# Reshaping a Minibinder Surface Against a DUF2200 Protein

## The surface being covered

The binder in this document covers a patch of the target that is greasy in the middle and positively charged along parts of its rim. The target is a DUF2200 domain-containing protein from Candidatus Cryptobacteroides sp.

Target sequence: MAVNIFEMAFAKVYPCLIAKAERKGRTRDEVLLVTSWMTGYSPEQLEEMLLSDATYGQFLSGAPAMNPARLDVRGKVCGVQVETIEDPMMRDLRTLDKLVDELAKGWTIEKITGKRI

Starting binder sequence: SRARERVIRRMARIARRYPSELVNNYYLIKLSEIQQMESRGLSDEDYEGAYRDFLDDLGVEDQ

The two are predicted to dock like this:
Amino acid sequence: MAVNIFEMAFAKVYPCLIAKAERKGRTRDEVLLVTSWMTGYSPEQLEEMLLSDATYGQFLSGAPAMNPARLDVRGKVCGVQVETIEDPMMRDLRTLDKLVDELAKGWTIEKITGKRI
Amino acid sequence: SRARERVIRRMARIARRYPSELVNNYYLIKLSEIQQMESRGLSDEDYEGAYRDFLDDLGVEDQ
């Protein structure tokens, strides 16, 4: 059976990202912060969305102000170099995955959201 | 492939051993990732890597 992550509920997918970071000693607030940096959603908007029926696809496509600096995020997640992904929505999905992976690996917020030169 | 079938079976076993909505959602997410990566071609090591990532994301050991 094929699984389409964009059709899964945000309320089911996003807690998996939070849990990954929390298992490595990071906090829910840090995951919300990097997500806010990437998408323009406020932490309050993300918390409201967690109580809604929004899909993960609606979460990504509905972002109020995707940060252009997110396109400087590079590196492997799930066997794929994020910067090589052609489909914009899939690239954004993996970009958020990469930010959470960096949190889990102990990166500071400044390094995660700062210069990617 | 044999590696693909083995890895999916192992992940399903882990999801049964630690039954929760969270673990099931991790399982479904990982399946979607494998399906996406298959469009680029995968080696046996890539499938094994996906399994190790799944365990690490959950914080469990394969026992």
């Amino acid at each position: 059976m094929a699984v389409n992550i964009f059709e899964m509920a945000f309320a089911k997918v996003y807690p998996c990202l939070i849990a990954k970071a929390e298992r490595k000693g990071r906090t829910r607030d840090e995951v919300l912060l990097v997500t806010s940096w990437m998408t323009g959603y406020s932490p309050e908007q993300l918390e409201e969305m967690l109580l809604s029926d929004a899909t993960y696809g609606q979460f990504l496509s509905g972002a109020p102000a995707m940060n252009p600096a997110r396109l400087d995020v590079r590196g492997k997640v799930c066997g794929v170099q994020v910067e090589t992904i052609e489909d914009p929505m899939m690239r954004d999905l993996r970009t958020l995955d990469k930010l959470v992976d960096e949190l889990a690996k102990g990166w500071t917020i400044e390094k995660i959201t700062g210069k990617r030169i | 492939s044999r590696a693909r079938e083995r890895v999916i079976r192992r992940m399903a076993r882990i999801a049964r051993r630690y039954p929760s909505e969270l673990v099931n959602n991790y399982y479904l997410i990982k399946l979607s990732e494998i399906q996406q990566m298959e469009s680029r071609g995968l080696s046996d090591e890539d499938y094994e890597g996906a399994y190790r990532d799944f365990l690490d994301d959950l914080g469990v050991e394969d026992q």

The target's I5, V13, P15 and C16 offer nonpolar packing surface, joined by V3 and M8 near its start and by C78 and V80 in a loop. Around them sit the basic residues K12, K20, K24 and R94. The binder is a 63-residue minibinder that meets this patch mainly with its second helix. L22, L28, I29 and L31 pack against the nonpolar surface, while E21, E33, D56 and D57 form salt bridges with the basic residues. D56 and D57 belong to the third helix.

Both the structures and the outcomes below are computed, not measured in a laboratory, so whether any of these designs really binds is unknown. Each variant is compared with the parent sequence, meaning the best design so far.

## Y26T

Position 26 lies in helix 2, facing the target's C16 and K20. The mutation Y26T replaces a large aromatic side chain with a small polar one. The modelled interaction gets much stronger, and T26 is carried forward.

In the starting design, the Y26 side chain hydrogen-bonds to the target's backbone at C16 and K20 and packs against C16. T26 only grazes C16. Nearby, L22 shifts its packing from P15 to A19. On paper this is a net loss of contacts, so they don't explain the gain; perhaps the smaller side chain lets its neighbors settle better.

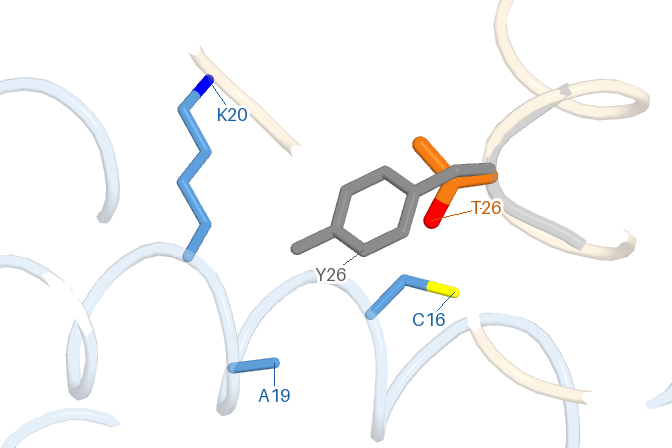
Close-up of Y26T, with the old side chain in gray, the new one in orange and the target's C16, A19 and K20 in blue. Throughout, dashed lines are the polar contacts of just the one model drawn; a bond that most other predictions lack is treated as absent in the text.

## Q35M, D53N and D57P

This variant changes one helix 2 residue, Q35M, and two in helix 3, D53N and D57P. The modelled interaction gets much weaker, so the parent sequence stays.

In the parent, the Q35 side chain hydrogen-bonds to the target's backbone at M1 and V3, and packs on A2. D57 makes a salt bridge with K20, and its backbone hydrogen-bonds to R23; D53 lightly touches C78. In the variant, none of the three new residues can be placed reliably. Proline probably contributes to the damage, since it fits poorly inside a helix and has no charge to offer K20, but the three mutations can't be separated.

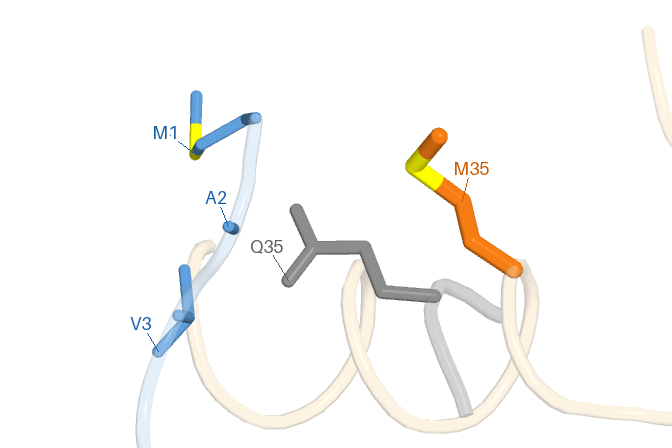
Close-up of Q35M beside the target's M1, A2 and V3.

## Q36E and D46S

Q36E adds a negative charge in helix 2, and D46S removes one from helix 3. With both, the modelled interaction becomes much stronger, and E36 and S46 join the parent sequence.

Q36 packs on the target's M90 and hydrogen-bonds to R94. E36 keeps the packing and turns the hydrogen bond into a salt bridge, a natural match for a basic partner. E33 gives up its own contacts with R94, while R40 begins packing on V80. Position 46 has no steady target contact before or after, so Q36E looks the likelier source of the gain, though this variant can't prove it.

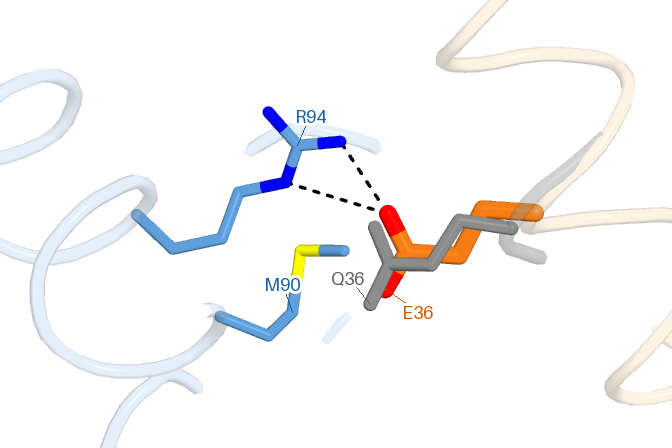
Close-up of Q36E beside the target's M90 and R94.

## L22M, E33S and L58F

Two mutations fall in helix 2, L22M and E33S, and one in helix 3, L58F. Together they make the modelled interaction far weaker; none is kept.

L22 packs on C16 and A19, whereas M22 packs on P15 and A19. E33, which packs on C78 with the like-charged D97 close by, becomes S33, which hydrogen-bonds to R94. F58 grazes R23 just as L58 does. Elsewhere, N25 loses K12, I29 loses M8 and M37 loses C78, although E21 gains a salt bridge with K12. The loss may reflect this scattered loosening of the nonpolar packing, but no single mutation can be blamed.

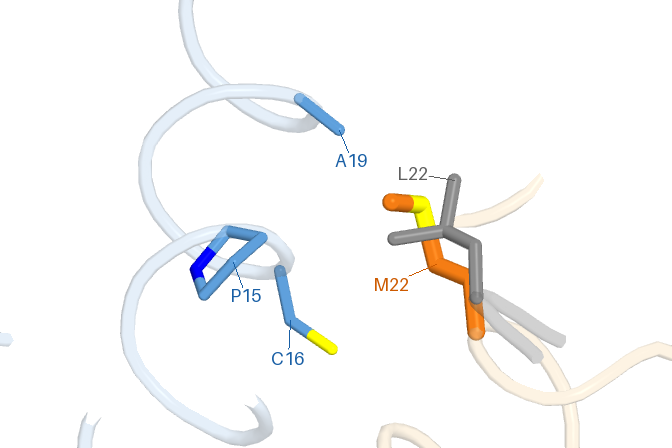
Close-up of L22M beside the target's P15, C16 and A19.

## I29V, D56M and D57N

Here I29V trims a central helix 2 side chain, while D56M and D57N remove two negative charges from helix 3. The outcome is a much weaker modelled interaction, and the parent sequence remains.

V29 still packs on I5, M8 and V13 but loses C16. D56 had a salt bridge with K24 and a backbone hydrogen bond to R23; M56 merely packs on K24. N57 keeps its packing on K20 without the salt bridge. New salt bridges from E33 to R94 and D53 to K20 don't rescue the variant. Losing acidic side chains beside basic residues is a plausible cause.

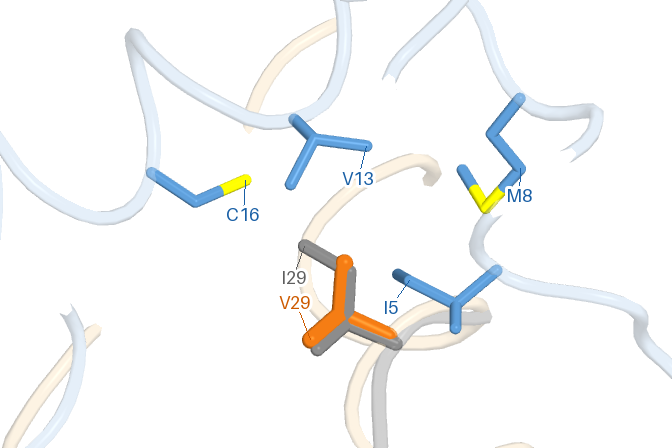
Close-up of I29V beside the target's I5, M8, V13 and C16.

## N25W and Q35V

N25W puts a bulky aromatic in helix 2, and Q35V swaps a polar side chain for a nonpolar one. The modelled interaction weakens, and neither mutation is adopted.

W25 keeps N25's packing on K12 and adds M8. V35, however, has no steady contact, where Q35 packed on A2 and hydrogen-bonded to V3's backbone. L28 also loses V3 and M8, and I29 loses M8. The extra aromatic surface seems not to repay what is lost around it.

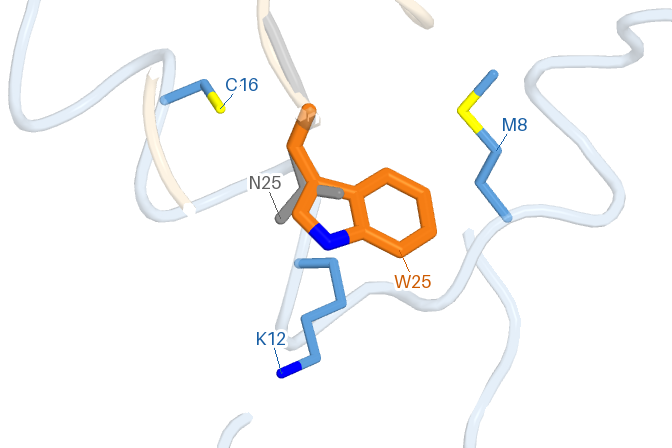
Close-up of N25W beside the target's M8, K12 and C16.

## R40E

R40 sits toward the end of helix 2, near the target's V80. R40E reverses its charge, and this single mutation makes the modelled interaction weaker. R40 stays.

R40 packs on V80; E40 finds no steady contact. The shorter side chain probably reaches the target less well.

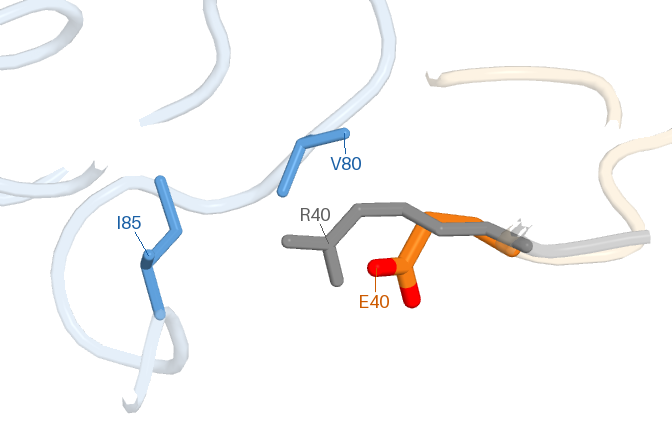
Close-up of R40E beside the target's V80 and I85.

## K30Y, E33A and M37I

All three mutations are in helix 2: K30Y brings in an aromatic, E33A removes a charge, and M37I changes one nonpolar side chain for another. The modelled interaction grows stronger, and all three are carried forward.

K30 had no steady contact, but Y30 packs on C78. A33 only grazes C78 and R94, yet it takes a negative charge away from D97. I37 lightly touches C78, G79 and V80 where M37 packed on C78. Meanwhile E36 adds packing on V80, and R40 trades its V80 packing for a hydrogen bond to T84. Y30's new nonpolar contact may help, but the credit can't be divided.

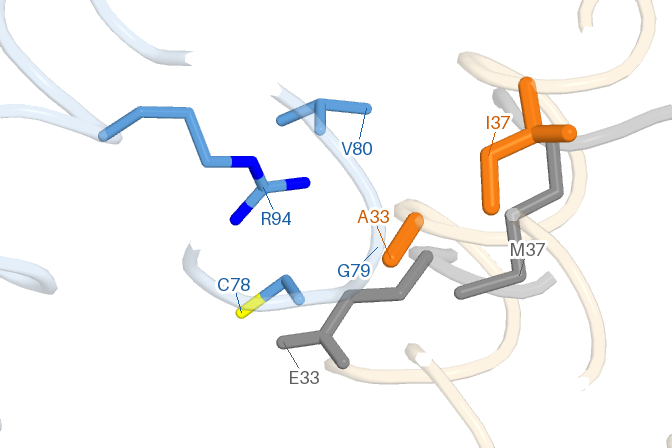
Close-up of E33A and M37I beside the target's C78, G79, V80 and R94.

## E36W

E36W replaces the acid facing R94 with a large aromatic. The modelled interaction is essentially unchanged, so the parent sequence keeps E36.

E36 packs on V80 and M90 and makes a salt bridge with R94. W36 retains only M90, and R40 loses its hydrogen bond to T84. Perhaps the larger aromatic surface offsets the missing charge pair.

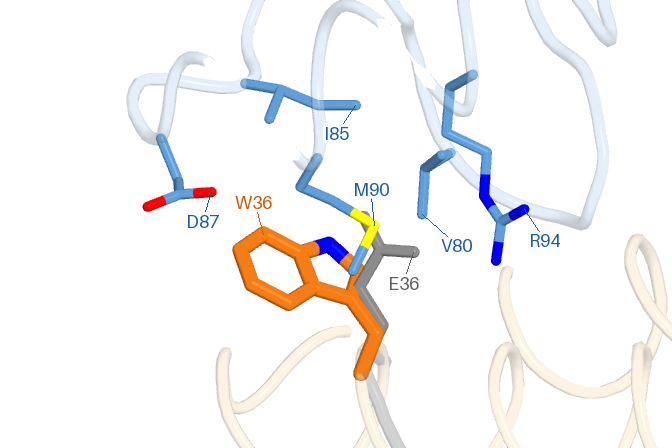
Close-up of E36W beside the target's V80, I85, D87, M90 and R94.

## N25Y, E36A and G59L

This variant combines N25Y and E36A in helix 2 with G59L in a loop. Its modelled interaction is weaker than the parent's, and nothing is adopted.

Y25 adds M8 to the packing on K12, and L59 packs on R23 and K24, which G59 only grazed. Against that, A36 loses every steady contact and L28 lets go of V3. The contacts pull in both directions, so they leave the cause open.

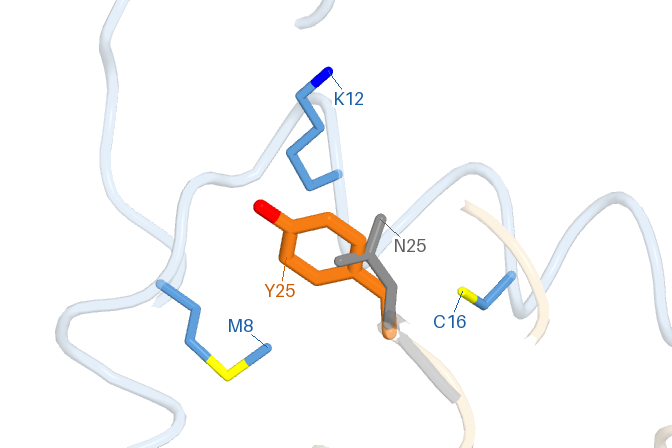
Close-up of N25Y beside the target's M8, K12 and C16.

## D56S and L58K

Both mutations are in helix 3, near the target's R23 and K24. D56S removes a negative charge and L58K adds a positive one. The modelled interaction becomes much weaker, and the parent sequence stands.

D56 forms salt bridges with R23 and K24, plus a backbone hydrogen bond to R23. S56 only grazes R23, as does K58. Both changes make the binder less negative beside basic residues, which probably hurts.

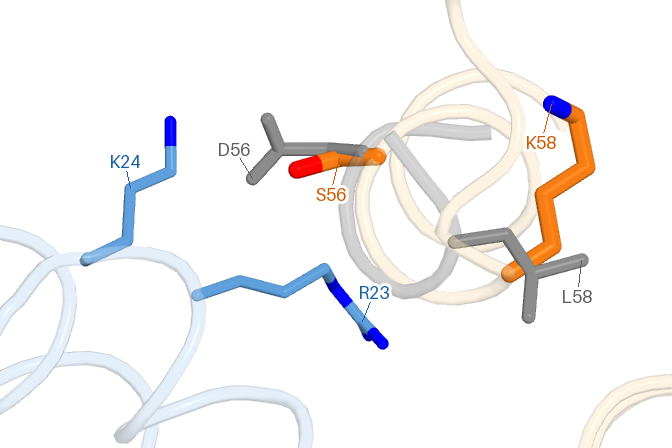
Close-up of D56S and L58K beside the target's R23 and K24.

## L28M

L28M exchanges one nonpolar helix 2 side chain for another. It leaves the modelled interaction about where it was, so L28 remains.

L28 packs on V3 and M8; M28 holds both and adds M1. The similar nonpolar character likely explains the similar result.

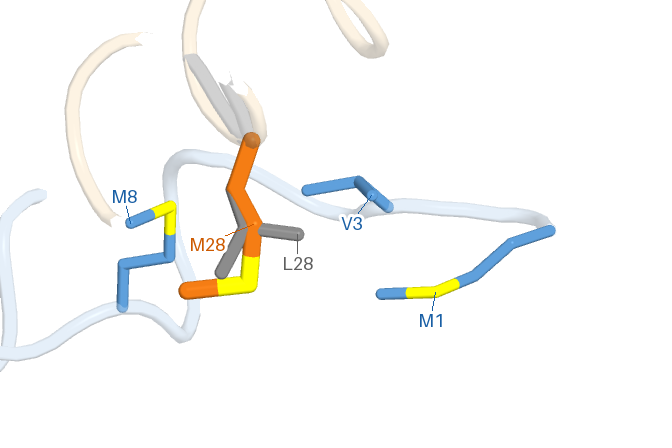
Close-up of L28M beside the target's M1, V3 and M8.

## I29Y and Q35I

I29Y places a polar-tipped aromatic at the center of helix 2, and Q35I removes a polar side chain nearby. The pair weakens the modelled interaction and is set aside.

Y29 keeps I5 and V13 and gains a hydrogen bond to D97, but loses M8 and C16. I35 packs on V3 without Q35's hydrogen bond to that residue's backbone or its packing on A2. L28 and S32 also lose V3. One new polar contact apparently doesn't make up for the reduced packing.

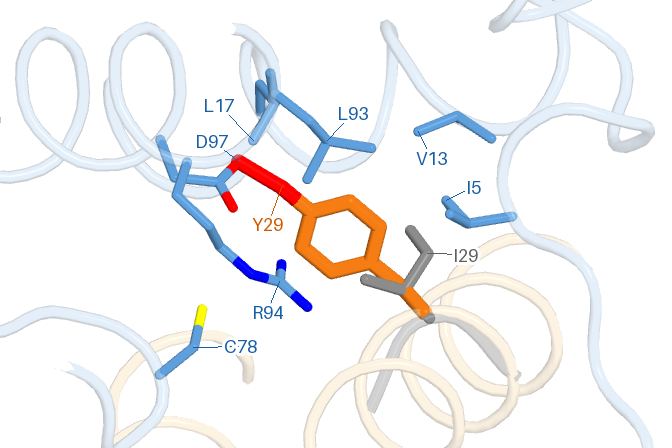
Close-up of I29Y beside the target's I5, V13, L17, C78, L93, R94 and D97.

## L22Y, L28F and S46T

Two aromatics enter helix 2 through L22Y and L28F, while S46T makes a small change in helix 3. The modelled interaction drops sharply, and the parent sequence is retained.

Y22 packs on the same C16 and A19 as L22. F28 keeps M8 but loses V3. S46 hydrogen-bonds to G79's backbone, whereas T46 only packs there. These modest losses don't fully account for so large a drop; the added bulk may be hard to accommodate.

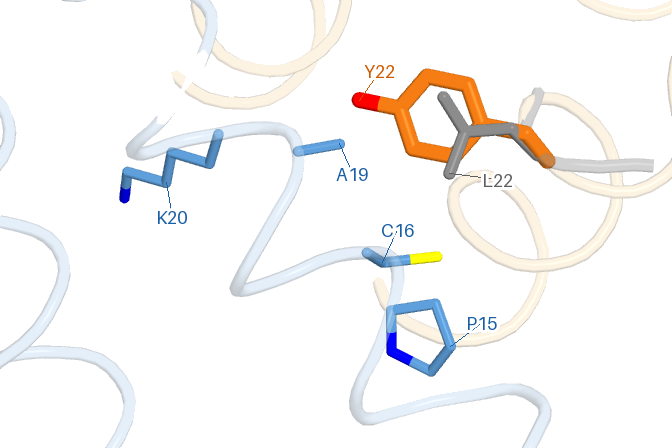
Close-up of L22Y beside the target's P15, C16, A19 and K20.

## Q35D, L42Q and L58V

Q35D shortens and charges a helix 2 side chain, L42Q makes a loop residue polar, and L58V trims helix 3. The result is a far weaker modelled interaction, with no mutation kept.

D35 only brushes M1, A2 and V3, losing Q35's packing and hydrogen bond. Q42 gains a hydrogen bond to G79's backbone, but S46 loses its own. V58 grazes R23 as L58 did. The shorter side chain at 35 may contribute, though the bundle hides its share.

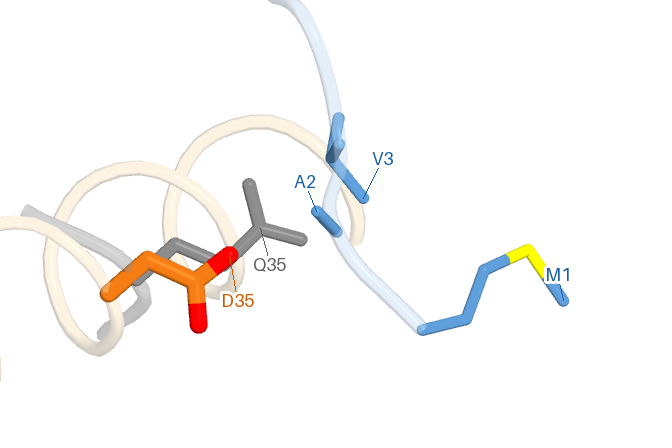
Close-up of Q35D beside the target's M1, A2 and V3.

## E36S

E36S replaces the acid at position 36 with a small polar residue. The modelled interaction holds level, and the parent sequence keeps E36.

S36 barely touches M90, giving up V80 and the salt bridge with R94. The contacts don't explain why so little changes, but they suggest that this salt bridge is not essential here.

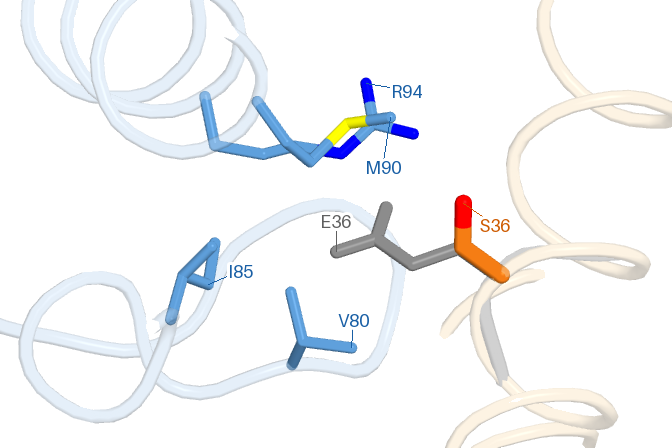
Close-up of E36S beside the target's V80, I85, M90 and R94.

## The best design

The overall best is the parent sequence carrying Y26T, Q36E, D46S, K30Y, E33A and M37I. Its modelled interaction is much stronger than the starting design's.

Final binder sequence: SRARERVIRRMARIARRYPSELVNNTYLIYLSAIQEIESRGLSDESYEGAYRDFLDDLGVEDQ

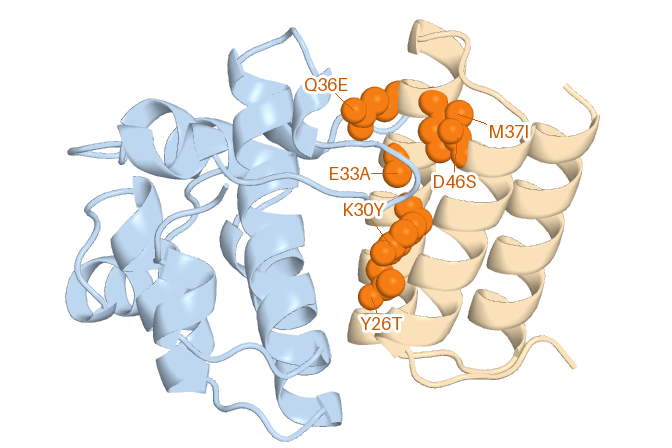
The whole final complex, target in pale blue and binder in pale orange, with side chains that differ from the start as orange spheres.

## What this target wants from a binder

The predictions favor a nonpolar helix 2 core. L22, L28 and I29 cover V3, I5, M8, V13, C16 and A19. Position 28 accepts methionine, while every change at 22 or 29 comes in a weaker bundle, so leucine and isoleucine are the safer choices there. Y30 is a promising partner for C78, and a small residue at 26 is clearly favored over tyrosine.

At 35, glutamine is the cautious choice: it reaches V3's backbone, and every variant replacing it is weaker, always alongside other mutations. In helix 3, acids at 56 and 57 suit K20, R23 and K24, and bundles that remove them fare much worse. R40 is worth keeping, since reversing its charge alone weakens the prediction.

Position 36 is more forgiving. Glutamate arrives with a large gain, yet tryptophan or serine later does about as well. Avoid trading away acids near the basic rim, and don't assume that more bulk or more contacts will help: larger aromatics at 25 add packing, but only in variants predicted to be weaker.